A nanobody against a phage head closure protein

The surface our binder covers is built mostly from beta strands, with a little loop and helix at its margins. It offers a tryptophan and some short hydrophobic side chains, flanked by lysines and arginines. It belongs to a phage head closure protein from Chitinibacteraceae, and the sequence we use may be just one domain of that protein. Every structure and every outcome here is a computed prediction, and none has been measured.

Here is the target: MNPAKMKDKINIQQRTSQKNSYGESTEVWVGVAVVWAEVHSLRGFERTESYLADARAGWRVVIRTRPGITSAMRVVTRGMILEIKSALPIGATAFTELICEANA

And here is the starting binder, a nanobody of 116 residues: QVQLQESGGGLVQAGGSLRLSCAASGNVASIGAMGWYRQAPGKEREFVAGIDAYGTYYADSVKGRFTISRDNAKNTVYLQMNSLKPEDTAVYYCAAWLLTDTDDYWGQGTQVTVSS

Backbone model:
């Protein structure tokens, strides 16, 4: 892993539900972290061991490992919203790979 | 919202050093990440260095020469620039990002000029 590739600022958010004035549940996203990351798209022919079926729409985001990041969260960066599908450590390194899917 | 003020720019000979400061005010408790960018005339603004709660990050062109650091008591981020080259000549901008919103906060910039 090369930290020099980690030049993208990202926001990581989690969803919280609350009711509006009509009693309907609404989705509100709140910030969990603002960190530097490596961000690149996955092409349709590019494989990840986690998500072969999603490779054409996928994004790989690498951050320094931290607690509290889950697949229920999303990444906001480069004007995109990226839904986290997996968050797994990269081998024995101090980095975590987030495999994400961009909104359709 | 935060306000950012850069200082420490100026004219320096190649091989010299400068230290830039970026003082933050306002909602500083919510700052999650900060960074330095630079823009030379006729070029796009480019990443120089970044800092978050988990580490520091550098563009390849400055790695080993520049050091980003933070003094949380003063809400100030520094960029120590050593072994300066004429190619480092640019306006340097401080940026900050808060946990509470997705807005970008920028300072006004400080000019660094490295003469040969």

We number residues sequentially along each chain, without an antibody numbering scheme. In the starting model, the target's Trp36 lies against the binder's framework residues Tyr37 and Phe47, along with Asp52 and Tyr57 of CDR2 and Trp97 of CDR3. On one side, the binder's Tyr54 rests on the target's Arg64 and Arg66. On the other, the binder's Leu99 covers the target's Ala33 and Val34. A script picks the substitutions, all in the binder, and each design is compared with the running best, which for now is the starting sequence.

We begin with G32A, in CDR1, a variant predicted to keep about the affinity of the running best. Gly32 only grazes the target's Val34, and the added methyl group packs against it. Meanwhile the binder's Met34 and Ile51 lose their backbone hydrogen bonds to the target's Trp36, so the gain and the loss may cancel. We keep the glycine.

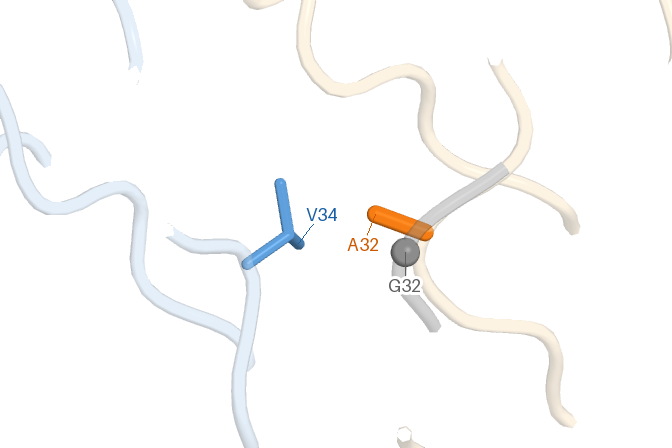
G32A beside the target's Val34, with the old side chain in gray, the new one in orange and target residues in blue. Throughout, dashed lines are the polar contacts of just the one model drawn; only those that persist from model to model count as bonds in the text.

Next is Y54W, in CDR2. Taken alone, this variant may well bind less tightly than the running best, according to the prediction. Tryptophan lies on the target's Arg64 and Arg66, as tyrosine does, and also reaches Pro67. The contacts do not explain the drop, but they remind us that touching more of the target need not help. Tyr54 stays.

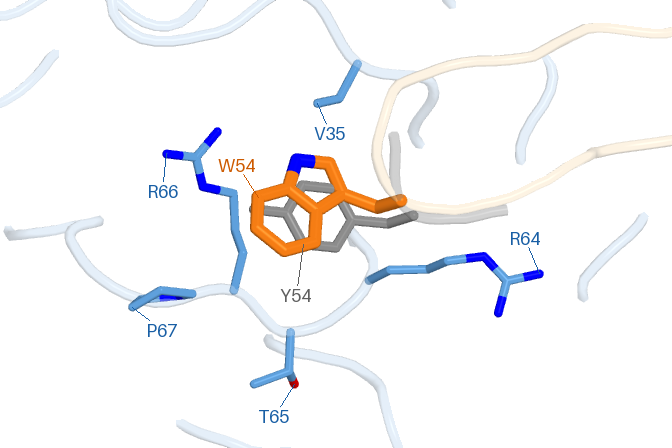
Y54W with the target's Val35, Arg64, Thr65, Arg66 and Pro67.

Now we pair G50R in CDR2 with L98Y in CDR3. Our model estimates that together they greatly diminish binding, and it cannot place the binder with confidence. In the running best, Gly50 sits just within reach of the target's Trp36, while Leu98 brushes Asn11 and Val34. An arginine could crowd the tryptophan, and it brings positive charge to an already basic surface. We cannot separate its effect from the tyrosine's, however, and both are dropped.

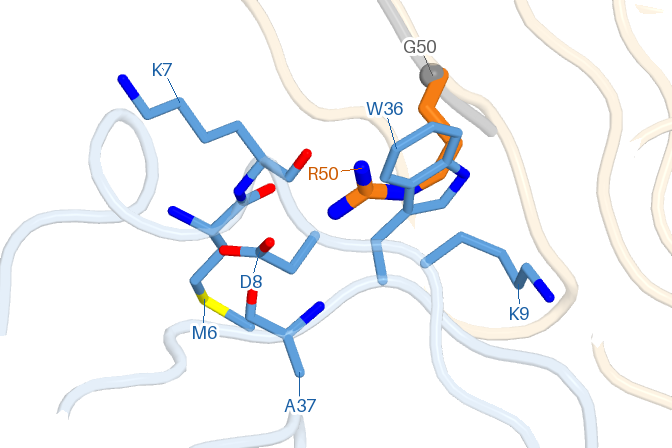
G50R overlaid on the earlier design's pose, near the target's Lys7, Lys9 and Trp36.

For Y54R with Y57Q, both in CDR2, the model output is severely impaired binding, with no reliable pose. The tyrosine at 54 covers the target's two arginines. The one at 57 lies against Met6, Trp36 and Arg64, and hydrogen bonds to that arginine. Glutamine can make hydrogen bonds but lacks a broad ring for packing. This design alone cannot tell us which substitution matters, and we carry neither forward.

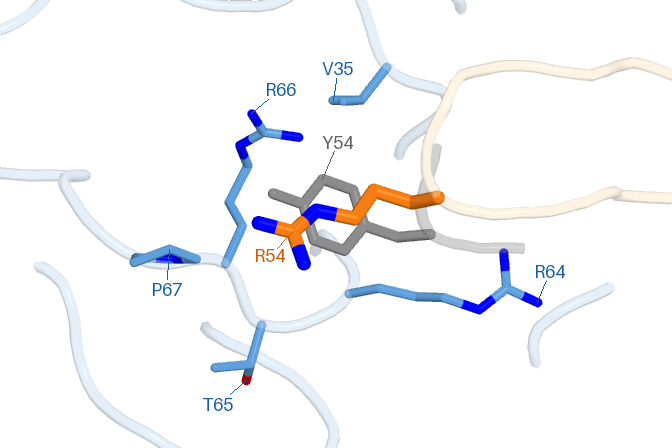
Y54R with the target's Arg64, Thr65, Arg66 and Pro67.

When Y54R is introduced by itself, the predicted complex is about as tight as before. The arginine gives up the tyrosine's contact with the target's Arg66, stays against Arg64, and hydrogen bonds to the backbone of Thr65. That bond may offset the cost of placing like charges together. The comparison points to the loss of the binder's Tyr57 as the likely trouble in the previous design, at least in that combination. The running best is unchanged.

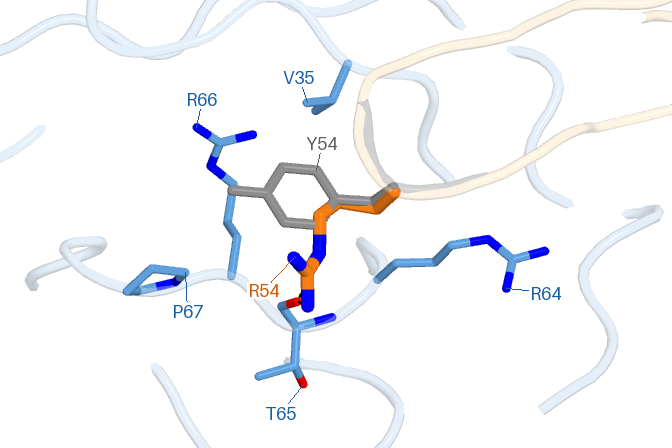
Y54R on its own, beside the target's Val35, Arg64, Thr65 and Arg66.

Swapped into the running best, G35W is predicted to impair binding severely. Gly35, at the end of CDR1, makes only a faint contact with the target's Trp36, and with tryptophan in its place the model finds no convincing arrangement of the complex. The likely reason is space: a glycine can be useful precisely because it leaves room for a target side chain. We keep Gly35.

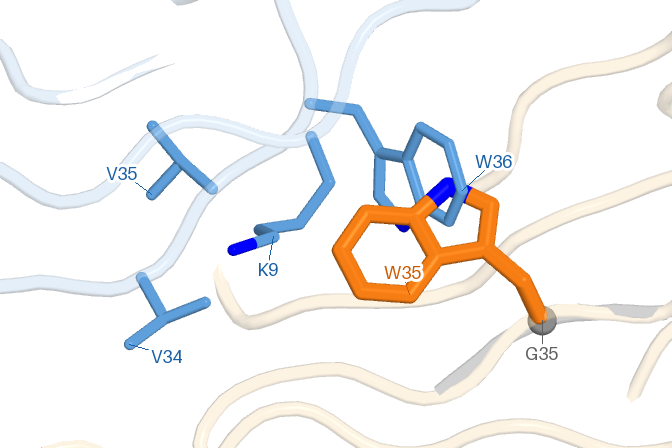
G35W superimposed on the earlier design's pose, with the target's Lys9, Val34, Val35 and Trp36.

The variant carrying T56M and Y58F, both in CDR2, is expected to hold roughly the same affinity. Thr56 is scarcely in contact with the target's Arg64, while the methionine variant makes a backbone hydrogen bond to it, which needs no particular side chain. At 58, either ring merely skims the target's Ala4. These side chains appear peripheral, and neither substitution is adopted.

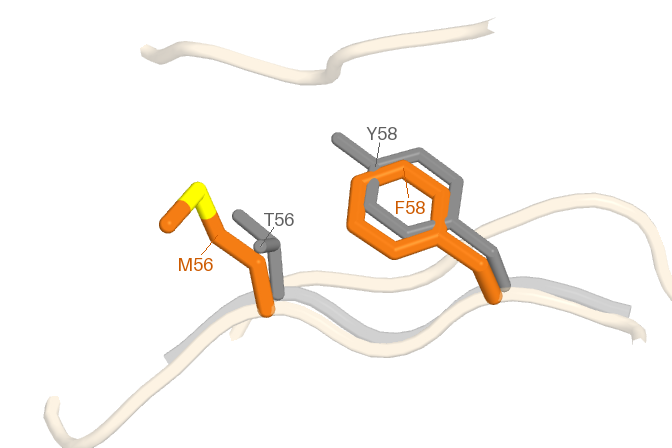
T56M and Y58F, with no target residue near enough to be drawn.

Then comes Y54D, which on its own may well bind more tightly than the running best, by the model's reckoning. Aspartate still lies against the target's Arg64, but it replaces the tyrosine's packing on Arg66 with a salt bridge. A short, negatively charged side chain suits this pair of positive ones, and the charge pairing plausibly offers something that tyrosine, tryptophan and arginine cannot. Y54D becomes part of the running best.

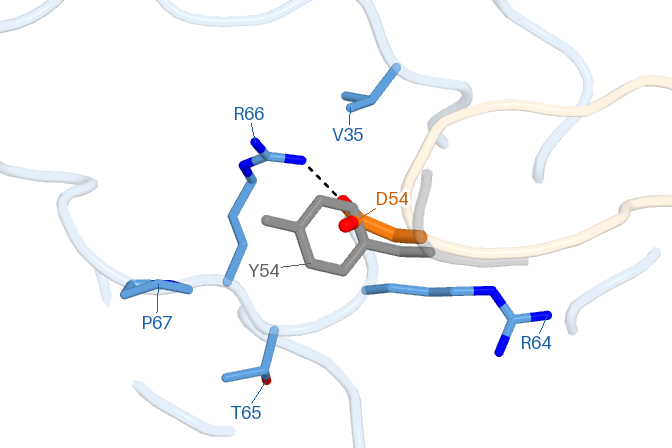
Y54D among the target's Val35, Arg64, Thr65, Arg66 and Pro67.

At the same position, our model estimates that D54S diminishes binding. Serine keeps the contact with the target's Arg64, but the salt bridge to Arg66 is gone. This is a useful comparison, because serine is also small and polar. It suggests that the aspartate's advantage comes from its charge, and that simply removing a bulky ring is not enough. Asp54 remains.

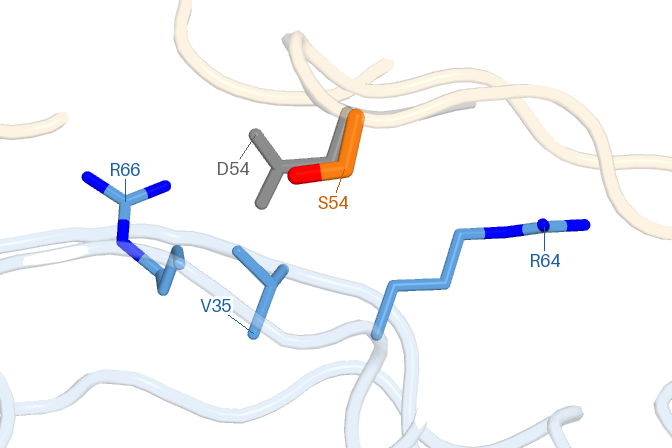
D54S next to the target's Val35, Arg64 and Arg66.

For D54F together with L98A, the model reports impaired binding. Phenylalanine restores aromatic packing on the target's Arg64 and Arg66 at the price of the salt bridge. In CDR3, alanine stays at the fringe of the target's Asn11 and Val34, much as leucine does. Losing the charge would fit what we have seen at 54, although L98A may contribute too. We take neither.

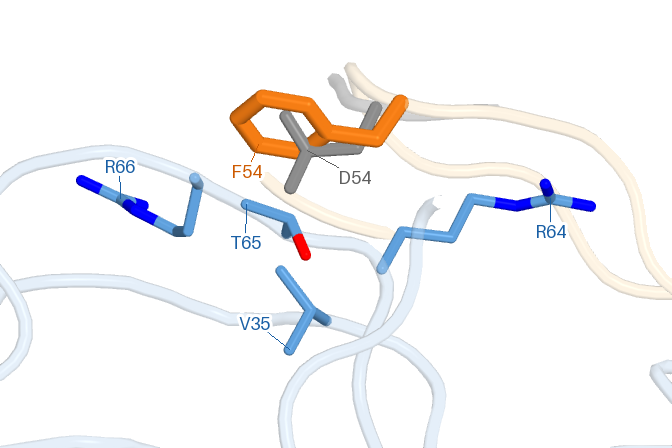
D54F with the target's Val35, Arg64, Thr65 and Arg66.

When W97G and L99I are introduced together in CDR3, the complex is predicted to be tighter. Trp97 packs against the target's Lys9 and Trp36, whereas glycine makes only slight contact with Lys9 and Val34. At 99, leucine covers the target's Ala33 and Val34, while isoleucine lies along Gly31, Val32 and Val34.

The changes spread beyond those positions. The binder's Ala33 now packs on the target's Trp36, its Tyr37 hydrogen bonds to the backbone of the target's Lys7, and its Thr102 gains a backbone hydrogen bond to the target's Lys9. One reading is that removing a large ring and adding a flexible glycine lets the loop settle along the strands, where the branched isoleucine fits well. Neither substitution is tested alone, so the credit belongs to the pair, and both join the running best.

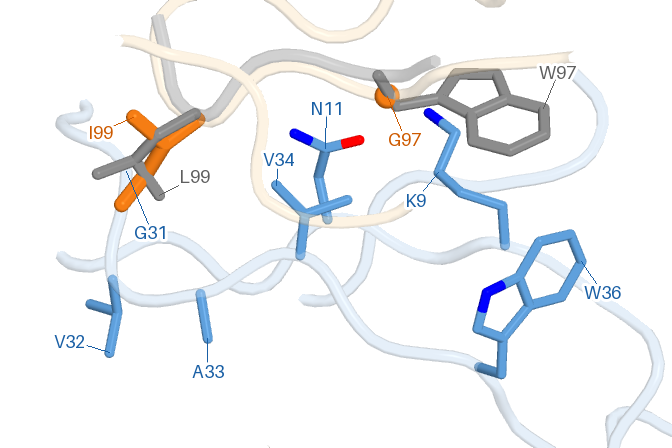
W97G and L99I with the target's Lys9, Gly31, Val32, Val34 and Trp36.

Swapped into this running best, D52Y and D103E sharply impair predicted binding, leaving the binder without a trustworthy pose. Asp52, in CDR2, fits against the target's Val35 and Trp36 and hydrogen bonds to the tryptophan's backbone. Asp103, in CDR3, only approaches the target's Lys9. A large ring replacing a short, closely fitted side chain is the more likely culprit, but the pair does not prove it. Both aspartates stay.

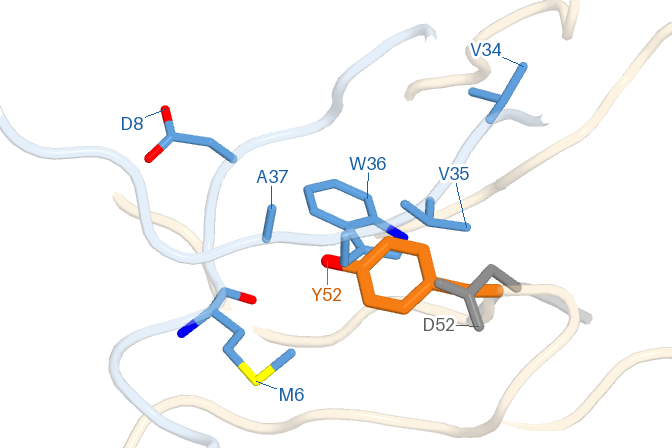
D52Y overlaid on the earlier design's pose, near the target's Met6, Val34, Val35 and Trp36.

The T56D variant is predicted to match the affinity of the running best. By now Thr56 has a backbone hydrogen bond to the target's Arg64, and aspartate keeps it without forming a salt bridge. So an acidic residue near an arginine is not automatically useful; presumably its side chain must also point the right way. We retain the threonine.

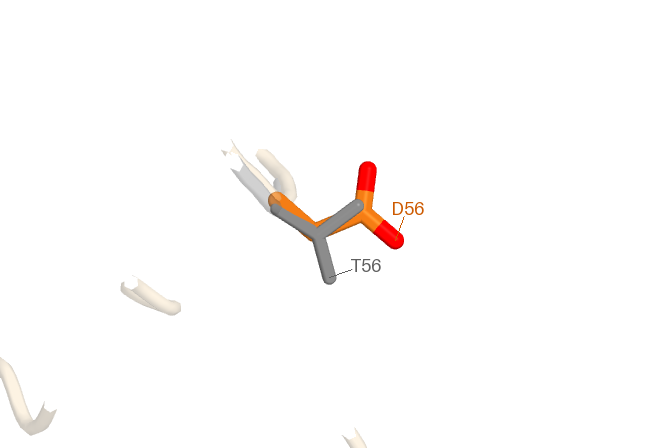
T56D, with no target residue close enough to appear.

Taken alone, G32M may well bind as tightly as the running best, the model suggests. Methionine packs on the target's Val34, which glycine hardly reaches. The binder's Ile99 picks up the target's Ala33, while the binder's own Ala33 loses its packing on Trp36. As with alanine at 32, contacts are traded for no clear benefit, and Gly32 stays.

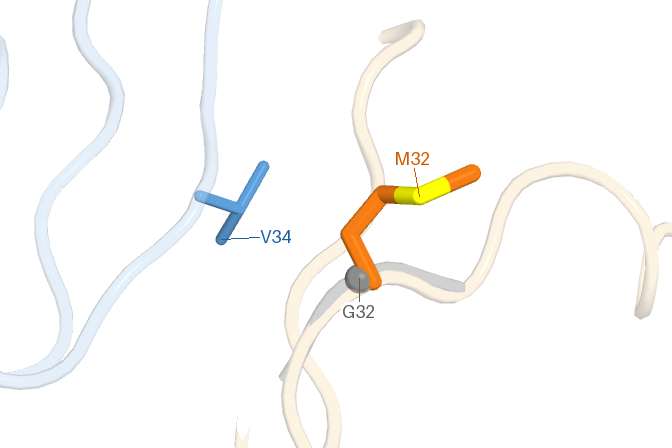
G32M beside the target's Val34.

Our model estimates that Y58F with T102E leaves binding essentially unchanged. Position 58 again only skims the target's Ala4. In CDR3, glutamate preserves the threonine's backbone hydrogen bond to the target's Lys9 and its packing on Val76, and exchanges packing on Asn11 for a hydrogen bond to Gln13. Elsewhere, the binder's Ile99 gains the target's Ala33, and its Tyr37 loses the bond to the backbone of the target's Lys7. This looks like an even exchange, and the pair is not kept.

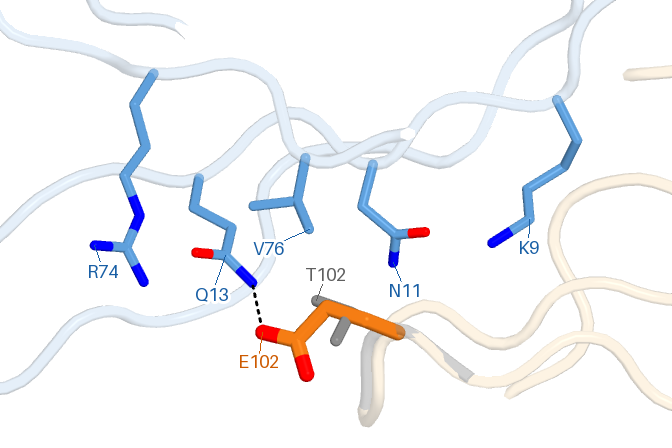
T102E with the target's Lys9, Asn11, Gln13, Arg74 and Val76.

For A33W, in CDR1, the model output is a large loss of binding, with no dependable placement on the target. The binder's Ala33 is tucked against the target's Val34 and Trp36, and a space that suits a methyl group probably cannot take an indole ring. Notice the contrast with neighbouring position 32, which accepts a long methionine. We keep the alanine.

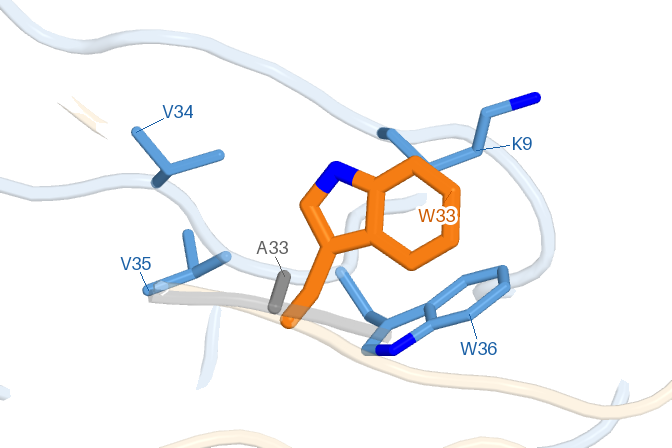
A33W superimposed on the earlier design's pose, with the target's Lys9, Val34, Val35 and Trp36.

When I51G is introduced in CDR2, the predicted complex is much the same in strength. Isoleucine and glycine both make a backbone hydrogen bond to the target's Trp36, so the side chain seems to matter little to the interface. The backbone bond to the target's Arg64 shifts from the binder's Thr56 to its Asp54, and the binder's Asp103 gains one to the target's Lys9. Ile51 is retained.

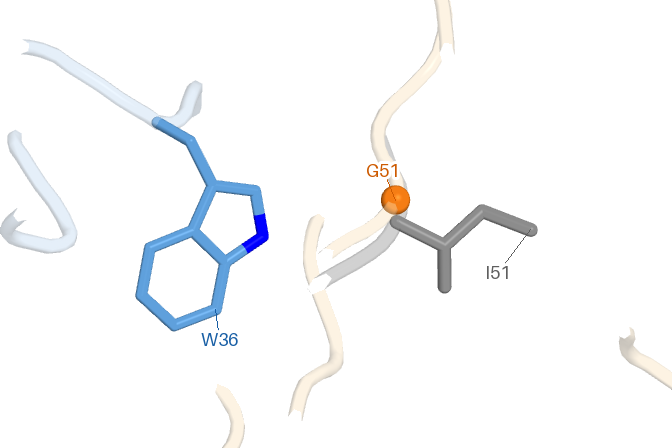
I51G near the target's Trp36.

Swapped into the running best, D103N does not appreciably alter predicted binding. Aspartate and asparagine both sit at the limit of contact with the target's Lys9, and the binder's Ile99 adds packing on the target's Ala33. The charge at 103 appears dispensable, which adds some weight to our suspicion of D52Y in the earlier pair. This substitution is not adopted.

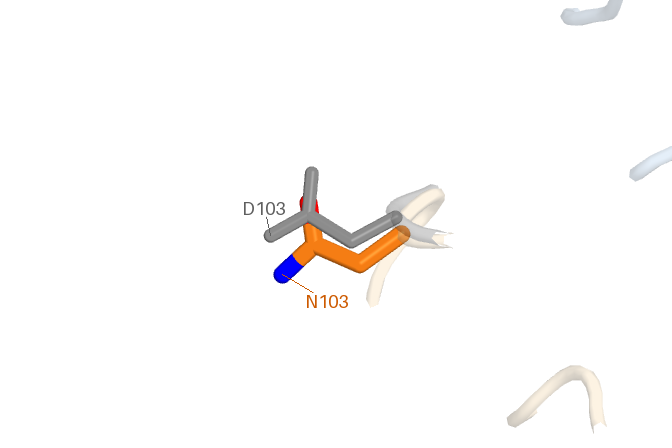
D103N, with no target residue within drawing range.

The overall best therefore carries Y54D, W97G and L99I. It is predicted to bind far better than the starting nanobody, and its modelled interface is confident.

Its sequence is: QVQLQESGGGLVQAGGSLRLSCAASGNVASIGAMGWYRQAPGKEREFVAGIDADGTYYADSVKGRFTISRDNAKNTVYLQMNSLKPEDTAVYYCAAGLITDTDDYWGQGTQVTVSS

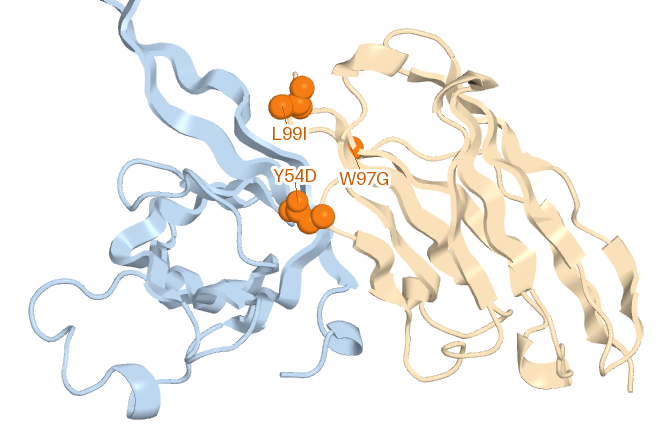
The whole final complex, with the target in pale blue, the binder in pale orange and the side chains that differ from the start as orange spheres.

So what does this target want? The predictions favor a close fit around its Trp36, with aromatic side chains at binder positions 37, 47 and 57, a short aspartate at 52, and backbone hydrogen bonds from 34 and 51. Framework positions 37 and 47 are never varied, so their role rests on contacts alone. Bulk at 33 or 35 is strongly disfavored. Large residues at 50 and 52, and losing the ring at 57, also look risky, though that evidence comes from paired substitutions.

At the basic edge, the predictions favor aspartate at binder position 54, paired with the target's Arg66, over an aromatic, neutral or positive side chain. In CDR3 they favor glycine at 97 together with isoleucine at 99. That loop then makes backbone hydrogen bonds from 98 and 101 to the target's Asn11 and from 102 to Lys9, while the binder's Asp104 forms a salt bridge with the same lysine. Binder positions 32, 51, 56, 58, 102 and 103 each accept some change with little predicted effect. The modelled gains come with a well-placed negative charge and a CDR3 that follows the target's strands, while the space around the target's tryptophan stays uncrowded.